Side-chain preferences of a nanobody directed at a short subunit dehydrogenase

The target is a short subunit dehydrogenase from Actinomycetes, possibly represented here by a single domain. Its site consists of a β-strand and the largely nonpolar helix faces beside it, bordered by loops.

Target sequence: MLPLIWRSAGGRIVNVSSTMGSLADQKDVQSQYYSMVVPAYQASKAAVNSITIGLAKMLAGTTVKVTSVCPGHVQTDLAPGNRVQAPLTADEAAAVVLRAATLPDDAESGTFIDAAGPVRW

Starting nanobody: QVQLQESGGGLVQAGGSLRLSCAASGRTFSLNIMGWFRKAPGKEREFVAAILLSSGREYYADSVKGRFAFSRDNAKNTVYLQMNSLKPEDTAVYYCVAIEVFIYSYYHISAIQYWGQGTQVTVSS

Computed backbone of the complex, before any changes:
């Protein structure tokens, strides 16, 4: 699957993350996310972000963009005691891809965004 | 491969209407999304509207909601963007986009994007 995308002009790799995975926001007393303590979920989304950075480095020199995306208002972040591990529907996947597709063609790869734009790692 | 052919651009007066067309050819059964972006001079390319081909769900930029509407002809693999109540601010080159989406897991999605050549829309005051 990576080899197919690796060779495709206009290819995009989109990893579903969350602003709760931002390490910077977790430590920042001014962030709206500072008081949120959901360690397993926050760690899993930080790991997604690490994968984004790694894939972007592996694909350096290609036209493929790798992006971590917080789905914004359509994100189904669940409370820790009410987790649901369901596959993305086609509609949910398309919404996530559309957000990443708003980046300019010359945008940096290995970035983290939400509906408002750049998000700190 | 997928090829996109846009048409329907032109010059209109403010308050007027245009209908853009985008016909897809090639391996079109694998497409998940079709949509429109626009680029005005001195601005970055911005999202206008998109449709999910499987469900028919439509997305619009706030600046065009209520004025622009999708329709489609599945037999021709063609989507249309009806643009009503046009404003000078809508002046741009409009690009059709088509997207294949691949879902590997909940956390890993990829896509291949195909772009049209663009069609000029000019709205005079």
């Amino acid at each position: 699957m990576l080899p197919l995308i690796w060779r495709s002009a206009g290819g995009r790799i989109v990893n579903v993350s969350s602003t709760m995975g931002s390490l910077a926001d977790q430590k920042d007393v001014q962030s709206q996310y500072y008081s949120m303590v959901v360690p397993a979920y926050q760690a899993s989304k930080a790991a997604v972000n690490s994968i984004t950075i790694g894939l972007a480095k592996m694909l350096a020199g290609t036209t493929v963009k790798v992006t971590s995306v917080c789905p914004g208002h359509v994100q189904t972040d669940l409370a820790p005691g009410n987790r649901v591990q369901a596959p993305l529907t086609a509609d949910e996947a398309a919404a996530v891809v559309l957000r990443a597709a708003t980046l300019p063609d010359d945008a940096e790869s290995g970035t983290f965004i939400d509906a408002a734009g750049p998000v700190r790692w | 491969q997928v090829q996109l052919q846009e048409s329907g651009g032109g010059l209109v007066q403010a308050g007027g209407s245009l209908r853009l067309s985008c016909a897809a050819s090639g391996r079109t059964f694998s497409l998940n999304i079709m949509g429109w972006f626009r680029k005005a001079p001195g601005k970055e390319r911005e999202f206008v509207a998109a449709i999910l081909l499987s469900s028919g769900r439509e997305y619009y930029a706030d600046s065009v909601k209520g004025r622009f509407a999708f329709s489609r002809d599945n037999a021709k693999n063609t989507v249309y963007l009806q643009m009503n109540s046009l404003k000078p601010e809508d002046t741009a080159v409009y690009y059709c986009v088509a997207i294949e989406v691949f879902i590997y897991s909940y956390y890993h999605i990829s896509a291949i994007q195909y772009w049209g050549q663009g069609t000029q829309v000019t709205v005079s005051s």

All structures and effects on binding are computed, not measured. Numbering is sequential along each chain and follows no antibody scheme.

In the starting model, the binder's CDR3 pairs with the target strand through backbone hydrogen bonds, while CDR1, CDR2 and the framework cover the target helix spanning Ala90 to Thr102. Each trial mutates the best design so far, called the reference, and is compared with it.

1. Ile109→Val/Gln113→Glu ranks worse than the starting design. In the binder's CDR3, Ile109 fits against target Val16, Leu88 and Ala93, and Gln113 lies against target Arg12. The variant cannot be placed reliably, so its contacts are unknown. Valine may underfill the hydrophobic pocket, but the two mutations are not separated.

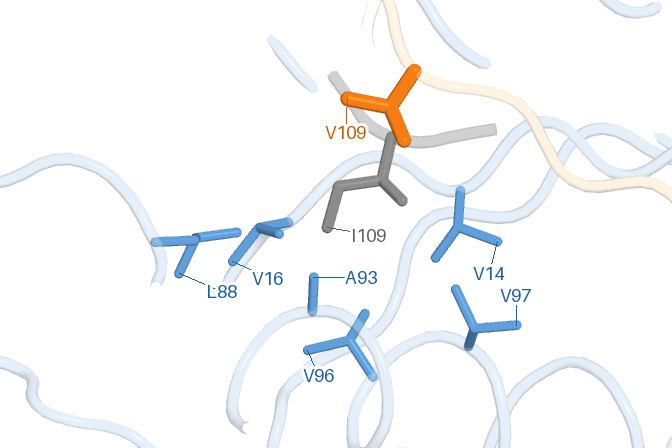
Ile109→Val overlaid on the reference pose near target Val16, Leu88 and Ala93, with the old side chain gray, the new one orange and target residues blue. In every panel, a dashed line is a polar contact in that particular model; the text follows the consensus of the predictions, so the two can differ.

2. With Ile109→Thr/Ser110→Phe, predicted affinity falls. Threonine would bring a hydroxyl into the same nonpolar pocket, and phenylalanine would add bulk where binder Ser110 meets target Ile5 and Ile13. Either could disturb the strand pairing, although the modelled complex is too uncertain to show this.

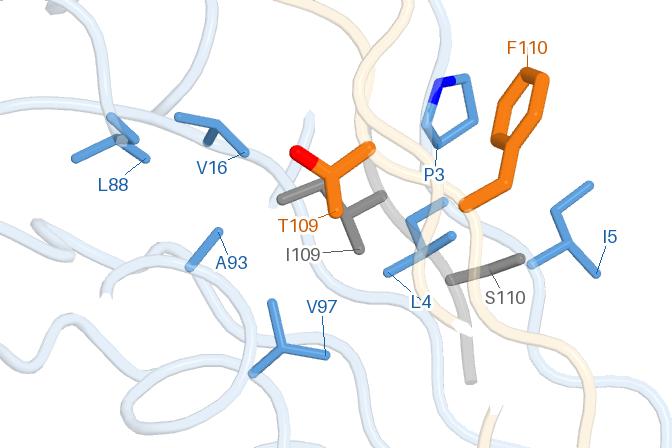
Ile109→Thr/Ser110→Phe with target Ile5, Val16, Leu88 and Ala93.

3. Tyr59→Pro/Ile109→His is predicted to be harmful. The binder gives up the CDR2 ring that rests on target Leu98 and takes a polar ring at position 109. No dependable binding mode emerges; backbone distortion by proline and a poor fit for histidine are both plausible causes.

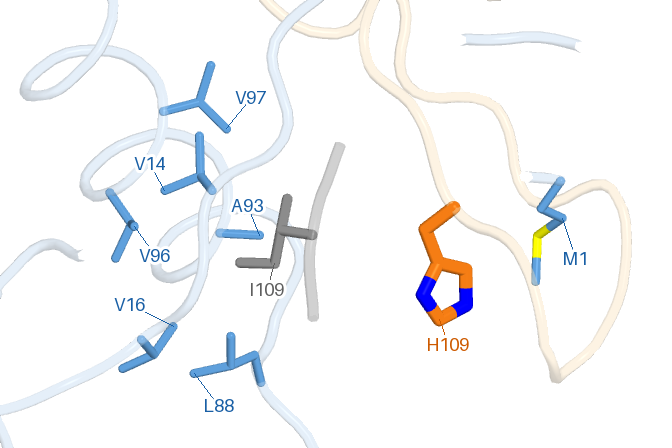
Ile109→His overlaid on the reference pose among target Val14, Val16, Leu88 and Ala93.

4. Leu52→Thr/Tyr106→Arg ranks better and becomes the reference. In CDR2, Thr52 only grazes target Asp91 and Ala94, which leucine contacted, while CDR3 position 106 shifts from target Pro87 to Gln85. Elsewhere, binder Arg45 gains a hydrogen bond to the backbone of target Ala101, and binder Ile112 reaches target Leu4. The benefit may therefore come from a wider resettling of the interface.

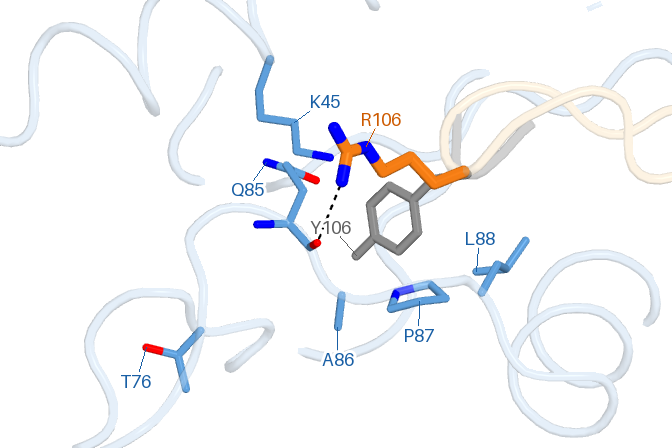
Tyr106→Arg beside target Gln85, Ala86 and Pro87.

5. Predicted affinity falls sharply with Ile33→Asn/Arg106→Thr. In the reference, CDR1 Ile33 covers target Ala94 and binder Arg106 leans on target Gln85. The variant has no credible placement, perhaps because an amide suits the nonpolar helix face poorly or because threonine lacks arginine's reach.

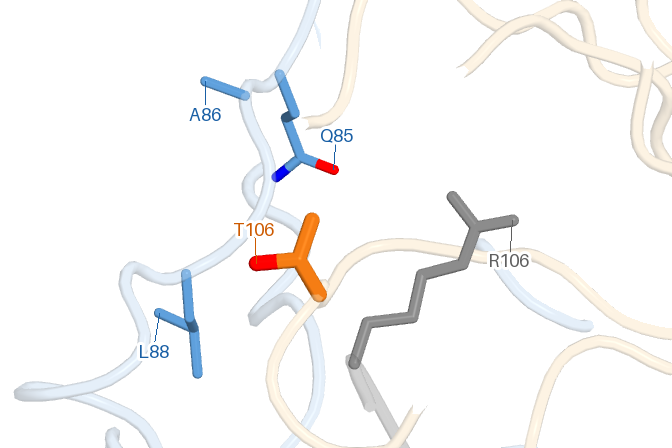
Arg106→Thr near target Gln85, Ala86 and Leu88.

6. The reversion Thr52→Leu ranks worse. Leucine recovers its contacts with target Asp91 and Ala94, and the binder adds others at target Thr102 and Gln85. However, binder Arg45 loses hydrogen bonds to the backbone of target Ala101 and Leu103, and binder Gln113 loses its backbone bond to target Gly10. In this background, the distant losses appear to outweigh the gains.

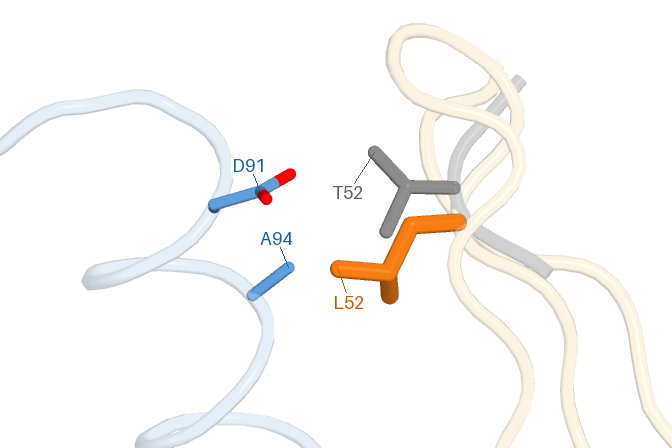
Thr52→Leu beside target Asp91 and Ala94.

7. Thr52→Tyr/Ile103→Val is predicted to be very harmful. Tyrosine may crowd the target helix that binder Thr52 only brushes, while valine shortens a CDR3 side chain resting on target Ala93. Without a trustworthy model of the complex, neither explanation can be preferred.

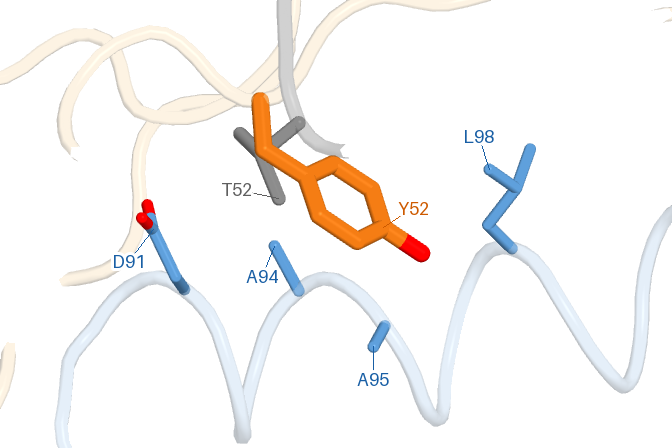
Thr52→Tyr with target Asp91, Ala94, Ala95 and Leu98.

8. Predicted affinity rises with His108→Phe/Gln113→Glu, and both mutations are carried forward. Binder Phe108 settles against target Asn15, which histidine scarcely reached. Binder Glu113 keeps the backbone bond to target Gly10 and adds a salt bridge with target Arg12. Closer packing and charge pairing may both contribute. Because Glu113 is accommodated here, valine becomes the likelier cause of the loss in trial 1.

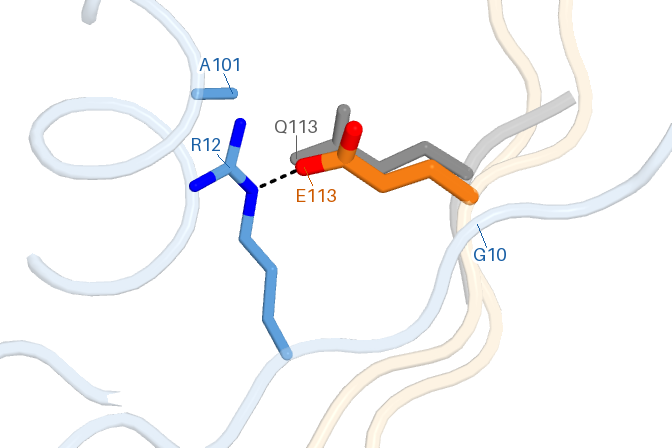
Gln113→Glu with target Gly10, Arg12 and Ala101.

9. Arg57→Lys/Ile99→Asn ranks far worse. Binder Arg57 has only marginal contact with target Asp91, and lysine preserves its charge. Binder Ile99, by contrast, sits on target Val97, a hydrophobic partner ill suited to asparagine. This makes the second mutation more suspect, although it is not isolated and the variant's position is unresolved.

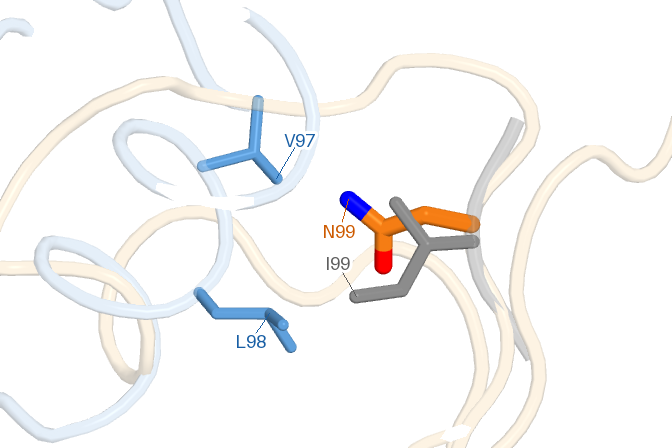
Ile99→Asn overlaid on the reference pose near target Val97 and Leu98.

10. Ala50→Arg/Ala111→Gly brings a large fall in predicted affinity. Binder Ala50 faces target Leu98, where a long, charged side chain probably fits badly. Binder Ala111 touches target Val97 and pairs with the backbone of target Arg12; glycine removes its methyl group and may loosen the strand. The prediction yields no reliable new contacts.

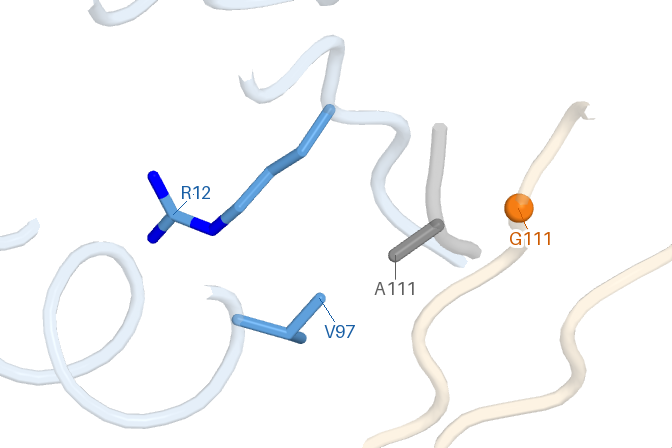
Ala111→Gly overlaid on the reference pose with target Arg12 and Val97.

11. Arg106→Glu/Ile109→Leu is predicted to be helpful and gives the new reference. Binder Leu109 retains the backbone bond to target Val14 and the contacts with Val14, Val16, Leu88 and Ala93, and extends to Val96 and Val97. Binder Glu106 merely skims the target, and binder Ile99 and Ile103 lose contact with target Val97 and Leu88, respectively. Leucine, which branches farther from the backbone, plausibly fills the pocket better, although its effect is not isolated.

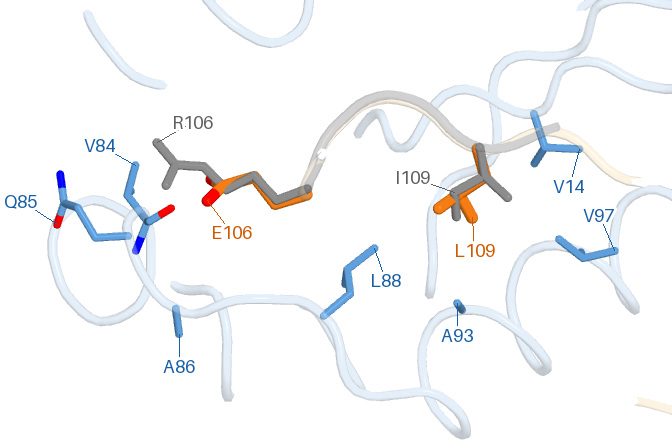
Arg106→Glu/Ile109→Leu with target Val14, Gln85, Leu88, Ala93 and Val97.

12. Thr52→Ile ranks about the same, so the reference keeps threonine. Isoleucine makes fuller contact with target Asp91, Ala94 and Ala95, but the binder's framework Phe47 leaves target Leu98. The gain and the loss may cancel.

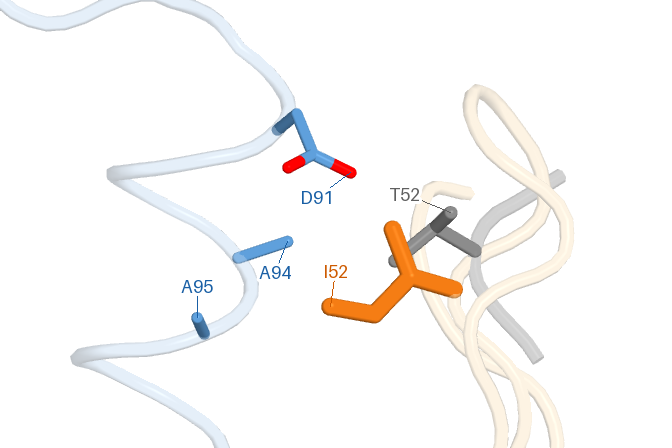
Thr52→Ile beside target Asp91, Ala94 and Ala95.

13. With Ser55→Thr/Ser105→Asp, the design ranks far worse. Binder Thr55 preserves the hydrogen bond to target Asp91 and adds packing there. Binder Asp105 finds no stable partner, whereas serine lightly touched target Leu88, and binder Arg45 loses its packing against target Asp105. These modest changes do not explain so large a fall, though a carboxylate near a nonpolar surface could be costly.

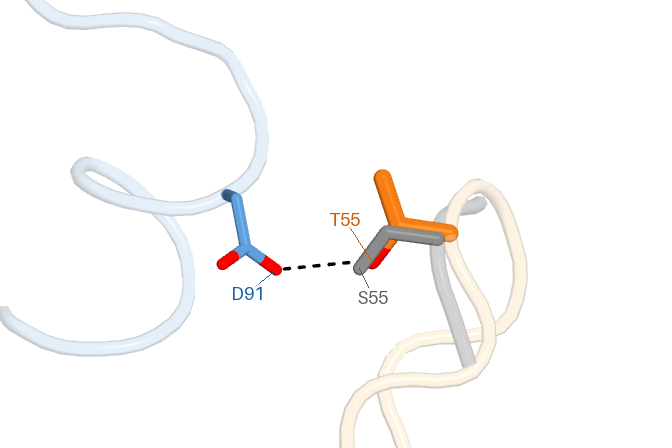
Ser55→Thr next to target Asp91.

14. Tyr107→Trp/Ser110→Thr is predicted to be harmless but offers no gain, and is not retained. Binder Trp107 keeps tyrosine's backbone bond to target Val16 and its contact with Val48, while spreading onto Asn15, Val16 and Ile51. Binder Thr110 reaches target Ile5. Meanwhile, binder Phe108 moves from target Asn15 and Ile51 to Ile13, suggesting that the neighbouring rings mostly redistribute the same surface.

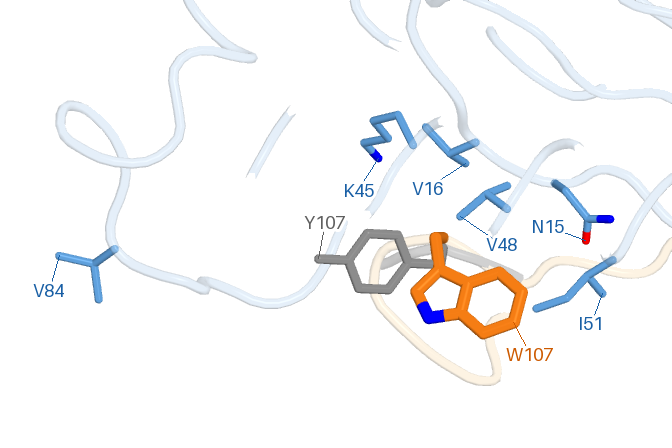
Tyr107→Trp among target Asn15, Val16, Val48 and Ile51.

15. Thr52→Leu, applied to the current reference, ranks better and is kept. Leucine lies against target Ala94 and Ala95, replacing threonine's faint contact, and binder Ser54 gains a hydrogen bond to target Asp91, although binder Phe47 leaves target Leu98. The hydrogen-bond losses of trial 6 do not recur. The opposite outcomes indicate that this mutation depends on the intervening CDR3 changes.

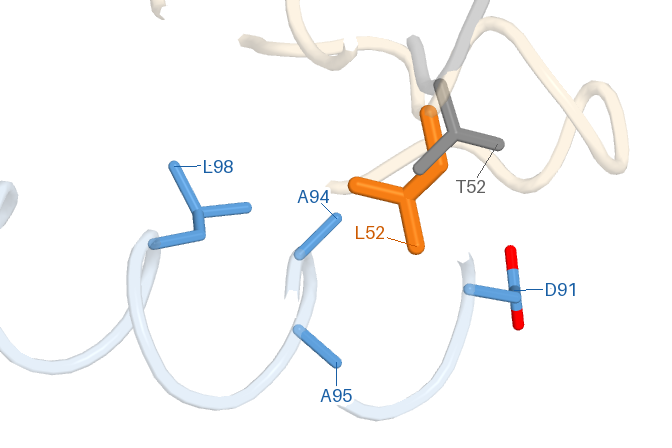
Thr52→Leu with target Asp91, Ala94, Ala95 and Leu98.

16. Predicted affinity falls steeply with Tyr107→Arg. Binder Tyr107 pairs with the backbone of target Val16 and rests on Val48, whereas arginine holds no consistent contact. Since tryptophan is tolerated in trial 14, an aromatic ring on this nonpolar patch probably helps secure the end of the paired strand.

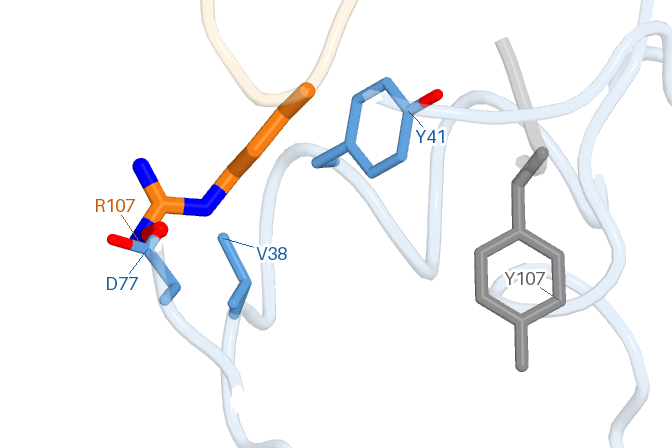
Tyr107→Arg, with the reference binder overlaid on the variant's pose, near target Val38, Tyr41 and Asp77.

17. Tyr59→Phe/Leu109→Val is predicted to be strongly harmful. Binder Phe59 still covers target Leu98. Binder Val109 keeps its backbone bond but packs only against target Ala93, giving up Val14, Val16, Leu88, Val96 and Val97. Binder Ala111 picks up target Val97, evidently without compensating. An underfilled pocket is the likeliest cause, consistent with trial 1, though loss of the tyrosine hydroxyl may contribute.

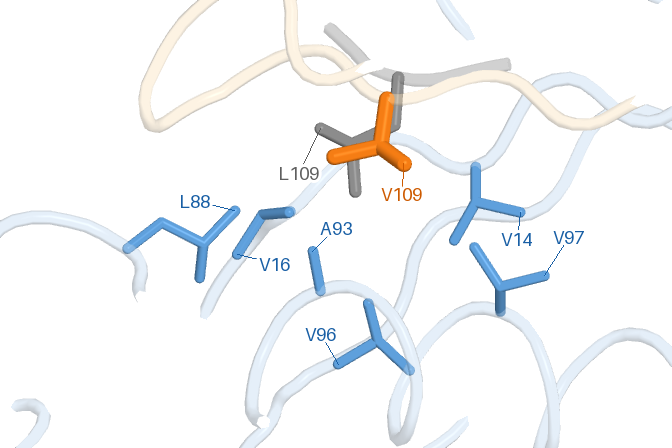
Leu109→Val among target Val14, Val16, Leu88, Ala93, Val96 and Val97.

18. Ser54→Asp/Ser55→Gly leaves predicted affinity essentially unchanged, and the reference stands. Both binder serines donate hydrogen bonds to target Asp91. In the variant, Asp54 puts a like charge near that residue, while Gly55 bonds to it through the backbone. This bond, together with new packing of binder Glu113 against target Gly10, may offset the repulsion.

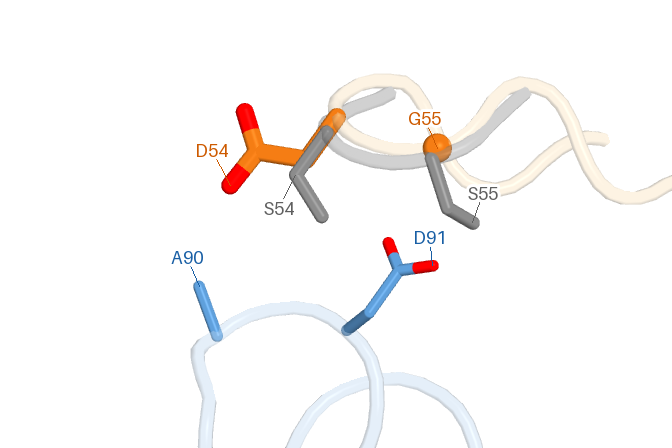
Ser54→Asp/Ser55→Gly beside target Ala90 and Asp91.

The best design overall is the reference established in trial 15. It differs from the start by Tyr106→Glu/His108→Phe/Ile109→Leu/Gln113→Glu, ranks far better, and has a confidently predicted interface.

Final nanobody: QVQLQESGGGLVQAGGSLRLSCAASGRTFSLNIMGWFRKAPGKEREFVAAILLSSGREYYADSVKGRFAFSRDNAKNTVYLQMNSLKPEDTAVYYCVAIEVFIYSEYFLSAIEYWGQGTQVTVSS

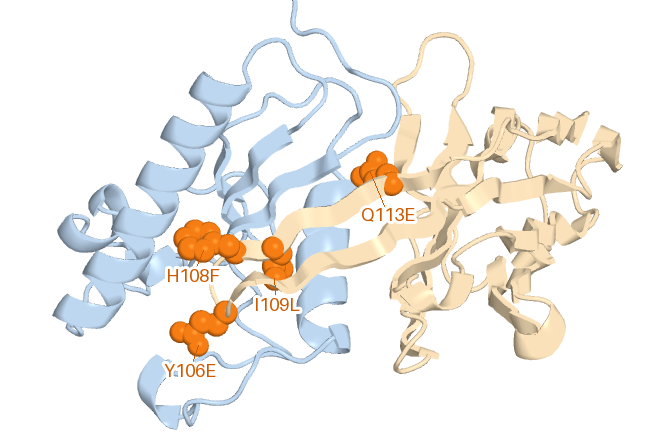
The final complex, with the target pale blue, the binder pale orange and side chains that differ from the start as orange spheres.

The predictions favor a binder whose CDR3 pairs with the target strand, with backbone bonds from positions 107, 109 and 111 to target Val16, Val14 and Arg12. Along this segment they favor an aromatic residue at 107 over target Val48, and leucine at 109 to fill the pocket between strand and helix. Phenylalanine at 108 and glutamate at 113, which meet target Asn15 and Arg12, are supported as a pair. On the target helix, binder Ile33, Ala50, Tyr59, Val101 and Ile103 provide nonpolar cover, and the CDR2 serines bond to target Asp91. Leucine at binder position 52 helps with the final CDR3 but not with an earlier one.

The clearest thing to avoid is arginine at binder position 107. Smaller or polar residues at 109 appear only in designs that rank worse. Asparagine at 33 or 99, arginine at 50, tyrosine at 52, aspartate at 105 and glycine at 111 also warrant caution, although all of these, like the changes at 109, are tested only alongside another mutation. Added contact alone does not ensure higher predicted affinity, particularly when it displaces an interaction elsewhere.